How does a nanobody grip a set of helices whose surface mixes greasy side chains with charged ones? It has to cover the nonpolar parts without leaving polar groups stranded. The target here is a phage gp6-like head-tail connector protein from Eubacteriales. Every structure and every effect on binding described below is computed, not measured.

Target sequence: MTVSLEEVKLYLRVDSNEEDELITSFIFTIEELCEGVLRRPLTEFAIVPETIKQAILYGVGCLYEQREIADIKAILVFLKSVLFSYRQEEW

Starting nanobody, numbered sequentially along its chain: QVQLVESGGGLVQAGGSLRLSCAASGYISNIRLMGWFRQAPGKEREGVAAMTASGRFTLYADSVKGRFTISRDKGKNTVYLQMDSLKPEDTATYYCAAIEVTSSLEVQIHWGQGTQVTVSS

This is the structural model for those sequences.
Amino acid sequence: MTVSLEEVKLYLRVDSNEEDELITSFIFTIEELCEGVLRRPLTEFAIVPETIKQAILYGVGCLYEQREIADIKAILVFLKSVLFSYRQEEW
Amino acid sequence: QVQLVESGGGLVQAGGSLRLSCAASGYISNIRLMGWFRQAPGKEREGVAAMTASGRFTLYADSVKGRFTISRDKGKNTVYLQMDSLKPEDTATYYCAAIEVTSSLEVQIHWGQGTQVTVSS
Repeated sequence: MTVSLEEVKLYLRVDSNEEDELITSFIFTIEELCEGVLRRPLTEFAIVPETIKQAILYGVGCLYEQREIADIKAILVFLKSVLFSYRQEEW
Repeated sequence: QVQLVESGGGLVQAGGSLRLSCAASGYISNIRLMGWFRQAPGKEREGVAAMTASGRFTLYADSVKGRFTISRDKGKNTVYLQMDSLKPEDTATYYCAAIEVTSSLEVQIHWGQGTQVTVSS
């Protein structure tokens, strides 16, 4: 994982462990979305840029806030725009 | 229907500050995300700042990080963009955006009319 569960819990202001599996699933989901936007795996970065880390935190925040009604397409609108400069242009 | 009205643009010298406002009216419960885009002449529209409907979670473009702050006023359904340390490169028309997911699960972006920001050197 590019961000730790503890980092994300601090970002979300979550004090308990009851949602750890849920939050972990959100982290994986958003990391996968970011890799799609970037057209390359996050492991390709020697040091993941702070903007990409902040985008992951934001995406997890969106999922956490919206839960069952979350919409990935809506989250992608701003992620695509903000991450554009990091995108692999071979496509 | 959601209607967005921007205000607060103007002419300012480099290093100055402006605060943009976006007043939202209409049915807001289907709005998932709100934010600001900008478009300079001859360029494509680019995202500047985004926030979730609650205002808890935000995202910024690299070009504005640390200088711009998105916020909202819960009592007025108003979203703000505080722009500090303005540069001539920030000159653009700024658009408020609200992202709706319709009952047919389509993503629809609602745009304001835009407000001009001009930063002189």

In the starting model, the binder's CDR2 lies against target Y11, L12, Y58 and E65, while CDR3 covers the target's D71 to F78 stretch. Each mutant is made from the incumbent, the best design so far, and compared with it. Substitutions always refer to the binder.

## Positions 50, 52 and 54

Does A50->L/T52->F/S54->F help, hurt or do nothing? It is predicted to hurt badly. Before these CDR2 substitutions, A50 rests on target F78, and T52 and S54 hydrogen-bond to target E65. The mutant cannot be placed reliably. Added bulk and lost hydroxyls are plausible causes, but no single substitution can be blamed.

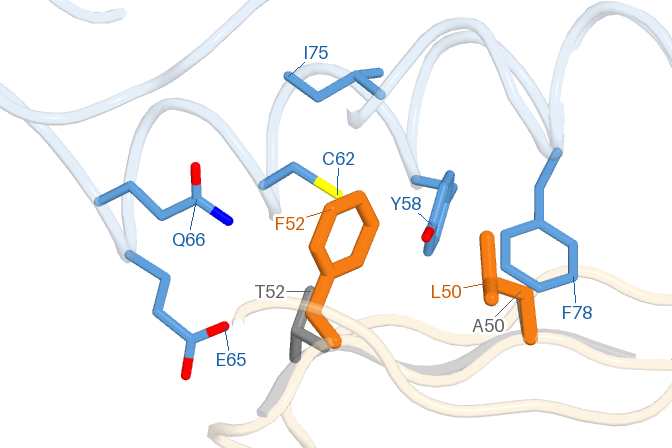
T52->F and A50->L, overlaid on the earlier pose near target Y58, E65 and F78, with old side chains gray, new ones orange and target residues blue. Dashes in these pictures mark polar contacts in a single prediction; the text goes by what most predictions agree on, which may be fewer bonds.

## Position 105

What affinity change is expected from L105->G? A large increase, making this the incumbent. The CDR3 leucine only grazes target K73, and the glycine only grazes target D71. Binder A50 gains contact with target Y58. So little change hardly explains the gain, though glycine may let the loop settle more comfortably.

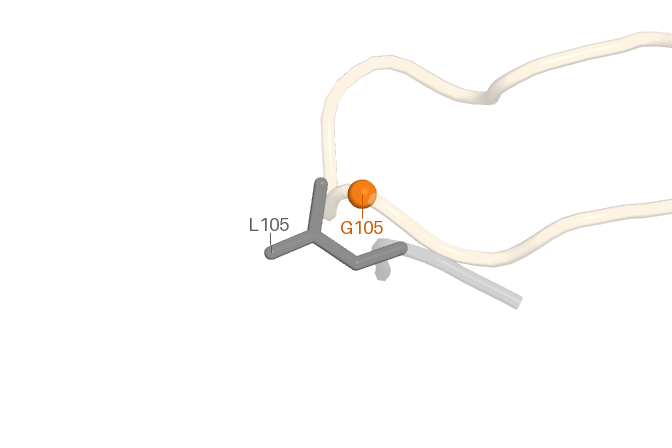
L105->G, with no target residue near enough to draw.

## Positions 28, 33 and 52

Is I28->T/L33->S/T52->S a good idea for binding? Yes, predicted affinity rises, and all three substitutions are kept. CDR1 position 28 makes no lasting target contact either way. Position 33 gives up its packing on target A74, and S52 keeps the hydrogen bond to target E65 with less bulk. Binder F57 now also reaches target Y58 and E65, although binder F37 leaves target V77. Smaller side chains may allow a closer fit.

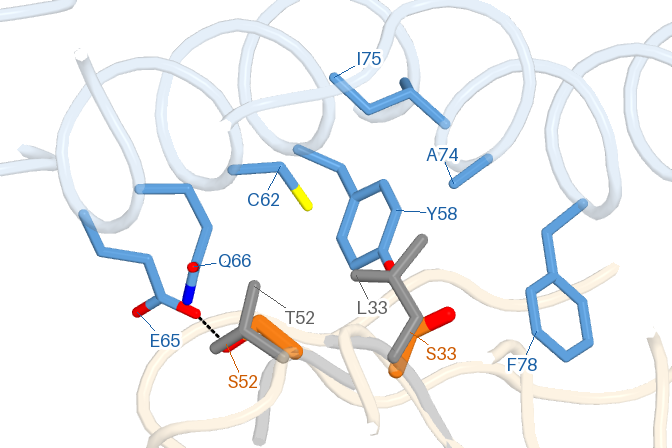
T52->S and L33->S near target Y58, E65, A74 and F78.

## Positions 29 and 53

Would the nanobody bind better or worse after S29->D/A53->G? Better, the prediction says, and this becomes the incumbent. Position 29 stays off the target. In CDR2, A53 only brushes target E65 and Q66, whereas G53 hydrogen-bonds to E65 through its backbone, perhaps because glycine turns more freely. Binder R32 gains a hydrogen bond to the backbone of target I69, while binder K65 loses one to target T51. The credit belongs to the pair.

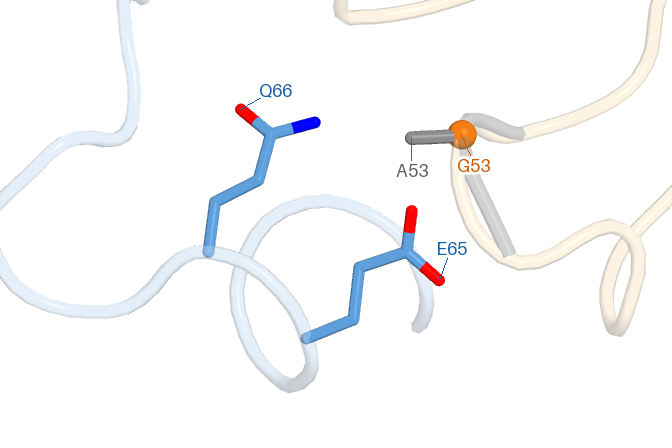
A53->G beside target E65 and Q66.

## Positions 57 and 59

Hypothetically, would F57->E/L59->F make binding worse or better? Far worse, by prediction. In CDR2, F57 spans target Y11, L12, Y58, G61 and E65, and L59 nestles among target Q54, A55, Y58 and V82. No trustworthy model of the mutant complex emerges. Glutamate would bring charge to a largely nonpolar patch beside another acid, but its effect is not isolated.

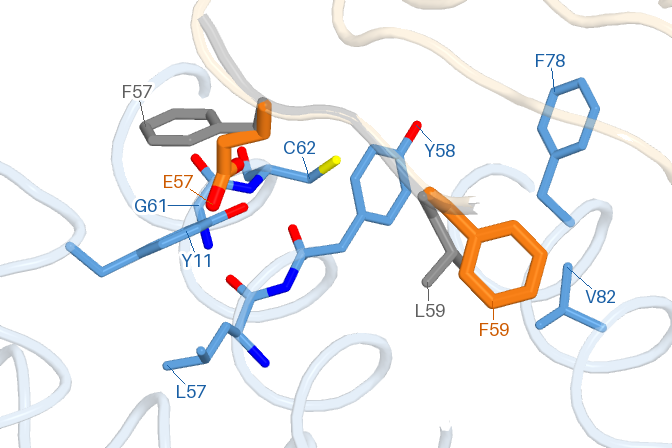
F57->E and L59->F, overlaid on the earlier pose near target Y11, Y58, F78 and V82.

## Position 32

How would you rate R32->Y: helpful, harmful or neutral? Very harmful to predicted binding. The CDR1 arginine lies along target Q66 and I69 and hydrogen-bonds to the I69 backbone. Tyrosine packs against target C62, Q66, A74 and I75 but abandons I69. The new packing apparently cannot replace arginine's long polar reach to that loop.

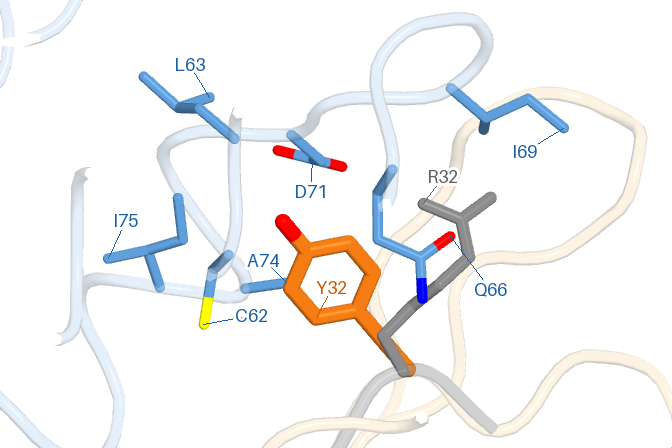
R32->Y among target C62, Q66, I69, A74 and I75.

## Positions 32 and 99

What should R32->Y/I99->L do to affinity? A large decrease is expected. Tyrosine again misses target I69, while in CDR3, L99 covers the same target A74, V77 and F78 as isoleucine. R32->Y is damaging alone, so we learn only that leucine does not rescue it.

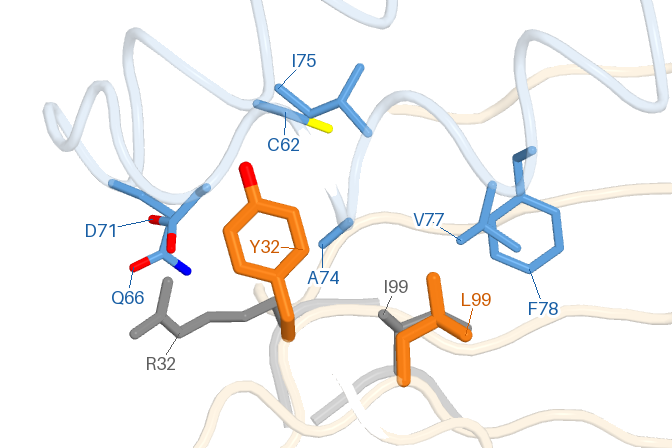
R32->Y and I99->L near target Q66, A74, V77 and F78.

## Position 51

Good idea or bad idea, M51->R? Bad, as modelled binding drops. Both side chains at this CDR2 position make only glancing contact with target Y58, and binder K65 regains its bond to target T51. The contacts do not explain the loss; arginine might disturb the nanobody's own packing.

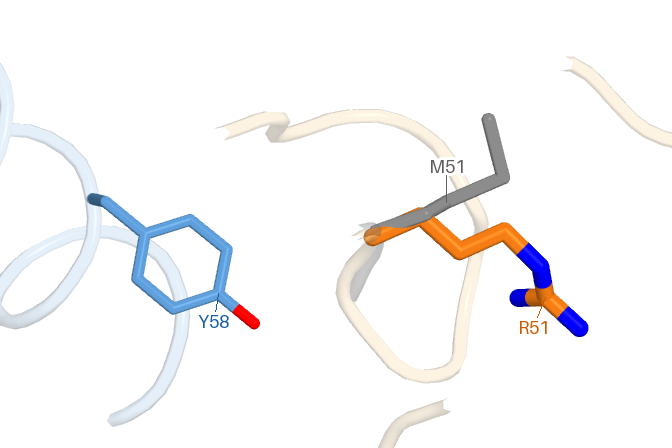
M51->R near target Y58.

## Position 54

Would binding be better or worse after S54->Y? Neither: it is predicted to be similar, and the incumbent stays. Serine hydrogen-bonds to target E65 through both side chain and backbone. Tyrosine keeps the backbone bond and lays its ring against E65, which seems an even trade.

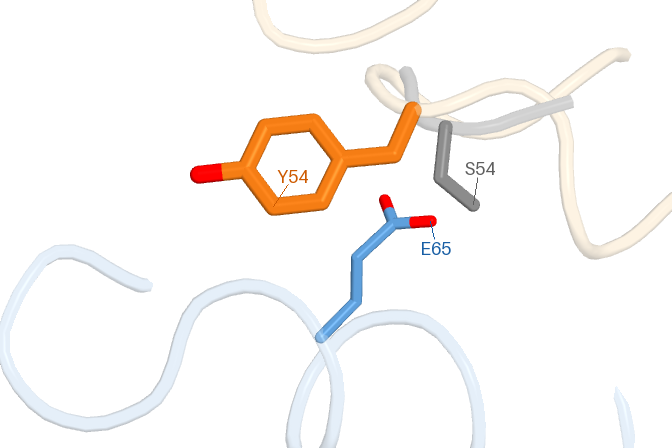
S54->Y beside target E65.

## Positions 50 and 56

Suppose we make A50->E/R56->N: is binding worse or better? The prediction is much worse. E50 sits against target Y58 and F78 as alanine does, but these rings offer its charge no partner. Position 56 swaps a hydrogen bond to the target's L12 backbone for one to target E65, which binder S52 releases. Binder R32 leaves target I69 for salt bridges with target E68 and D71. Either substitution could be responsible.

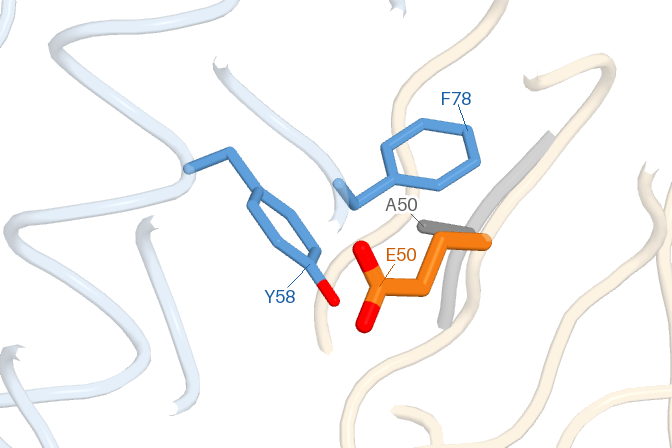
A50->E against target Y58 and F78.

## Position 59

Does L59->F alone help, hurt or make no difference? It sharply hurts predicted binding. The ring keeps leucine's partners and adds target T51 and F78, and binder F37 gains target S81 and V82. Across the interface, however, binder R32 exchanges target Q66 and I69 for a salt bridge with target D71. The larger side chain may wedge the nanobody out of its preferred fit.

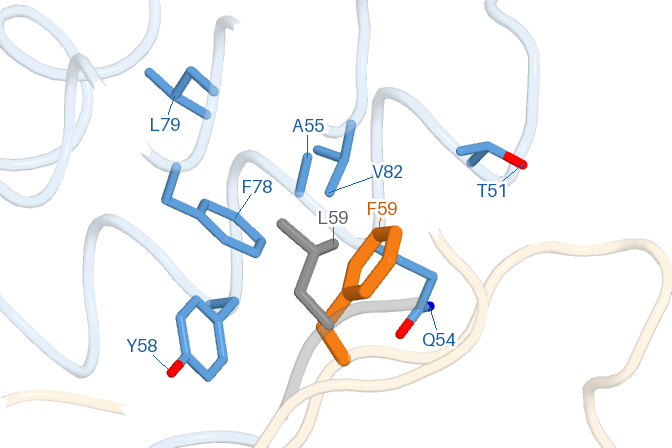
L59->F among target Q54, A55, Y58, F78 and V82.

## Positions 50, 54 and 59

What is the expected affinity change for A50->V/S54->F/L59->Y? A steep decrease. V50 touches target F78 but no longer Y58, and F54 packs on target E65 and Q66 with neither of serine's hydrogen bonds. Y59 spreads out as phenylalanine does, and binder R32 again leaves target I69. That resemblance makes the ring at 59 a suspect, though the other substitutions may contribute.

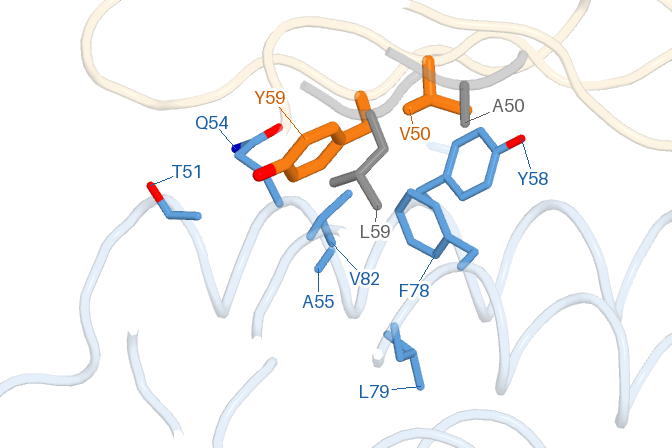
L59->Y and A50->V near target A55, Y58, F78 and V82.

## Position 101

Is V101->Y good or bad for binding? Bad; computed affinity falls a long way. Valine in CDR3 sits against target D71, whereas tyrosine scarcely reaches it, and binder R32 loses its hydrogen bond to target I69. The ring may be too large to tuck in beside this loop.

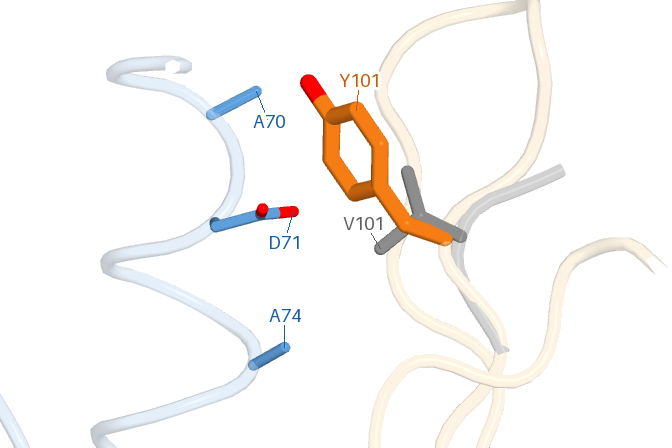
V101->Y near target A70, D71 and A74.

## Positions 58 and 109

Would the nanobody bind better or worse with T58->I/I109->W? Much worse, according to the model. CDR2 position 58 still skims target Y11 and Y58, and CDR3 position 109 still rests on target V77, so the local contacts explain little. Farther away, binder R32 loses its bond to target I69, and binder D62 stops packing on target Y86.

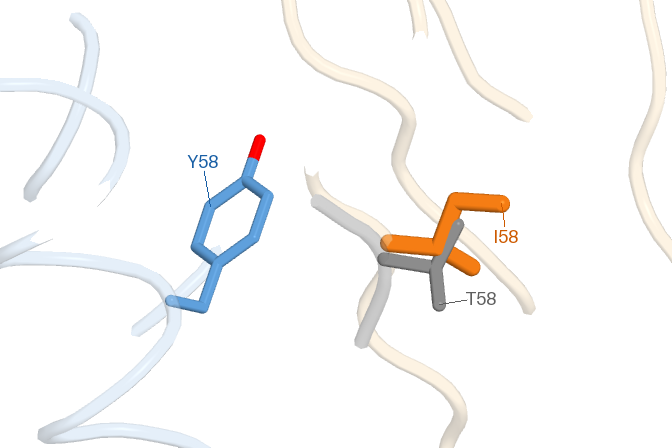
T58->I near target Y58.

## Position 33

Hypothetically, would S33->L, restoring the starting residue, worsen or improve binding? It is predicted to worsen it greatly. Serine lightly touches target Y58 and F78, while leucine presses into target C62, A74, I75 and F78. Binder R32 moves from target I69 to D71, and binder V101 loses target D71. This isolates one of the earlier substitutions: in the incumbent, a small residue at 33 seems to leave its neighbours room to engage.

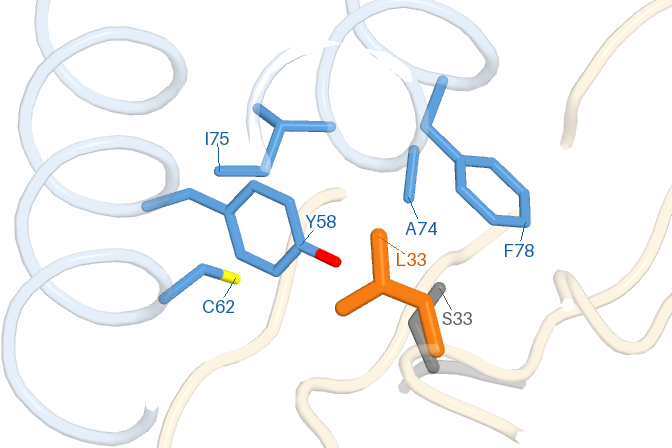
S33->L among target C62, A74, I75 and F78.

## Position 35

Helpful, harmful or neutral: G35->K? Strongly harmful, by prediction. This CDR1 glycine just meets target F78, and lysine pushes against the ring. The nanobody shifts, binder R32 parts from target I69, and binder D62 no longer packs on target Y86. There is probably no room here for a long, charged side chain.

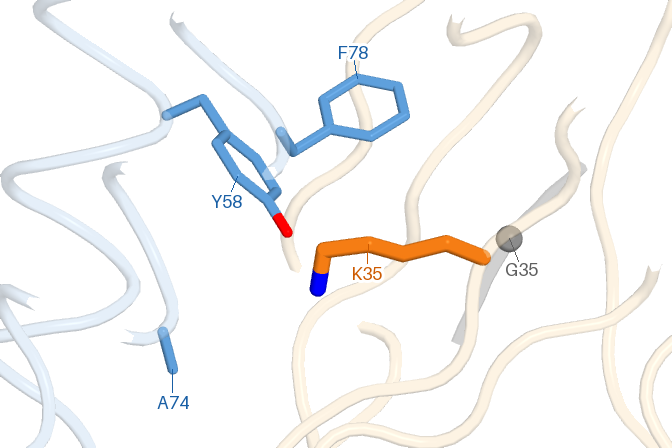
G35->K near target Y58, A74 and F78.

## What this target wants

The best design carries I28->T/S29->D/L33->S/T52->S/A53->G/L105->G. It is predicted to bind far better than the start, with a confidently modelled interface.

Final sequence: QVQLVESGGGLVQAGGSLRLSCAASGYTDNIRSMGWFRQAPGKEREGVAAMSGSGRFTLYADSVKGRFTISRDKGKNTVYLQMDSLKPEDTATYYCAAIEVTSSGEVQIHWGQGTQVTVSS

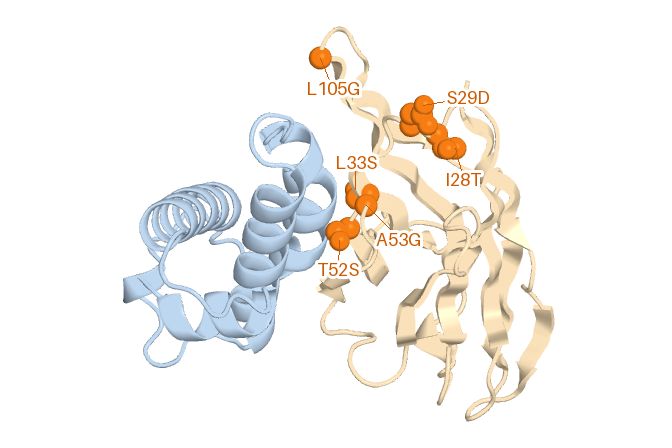
The final complex, with the target pale blue, the binder pale orange and side chains changed from the start as orange spheres.

The predictions favor a close fit built from modest side chains. Binder F57 and L59 cover the nonpolar surface around target Y58, while F37, I99 and I109 cover the patch at target V77 and F78. Small residues suit binder positions 33, 35 and 50, which face those two target rings. Valine is preferred to tyrosine at 101, and glycine to leucine at 105.

The favored polar contacts come from binder S52, G53 and S54 around target E65, with tyrosine tolerated at 54. Binder R56 and R32 reach the target backbone at L12 and I69, and framework G47 and D62 hydrogen-bond to target S81, T51 and Y86.

The predictions argue against a ring at binder position 32 or 59, arginine at 51, and bulk or charge crowded against target F78. Above all, be wary of extra contacts that cost R32 its hold on the target's I69 backbone, a loss shared by many of the mutants predicted to bind worse.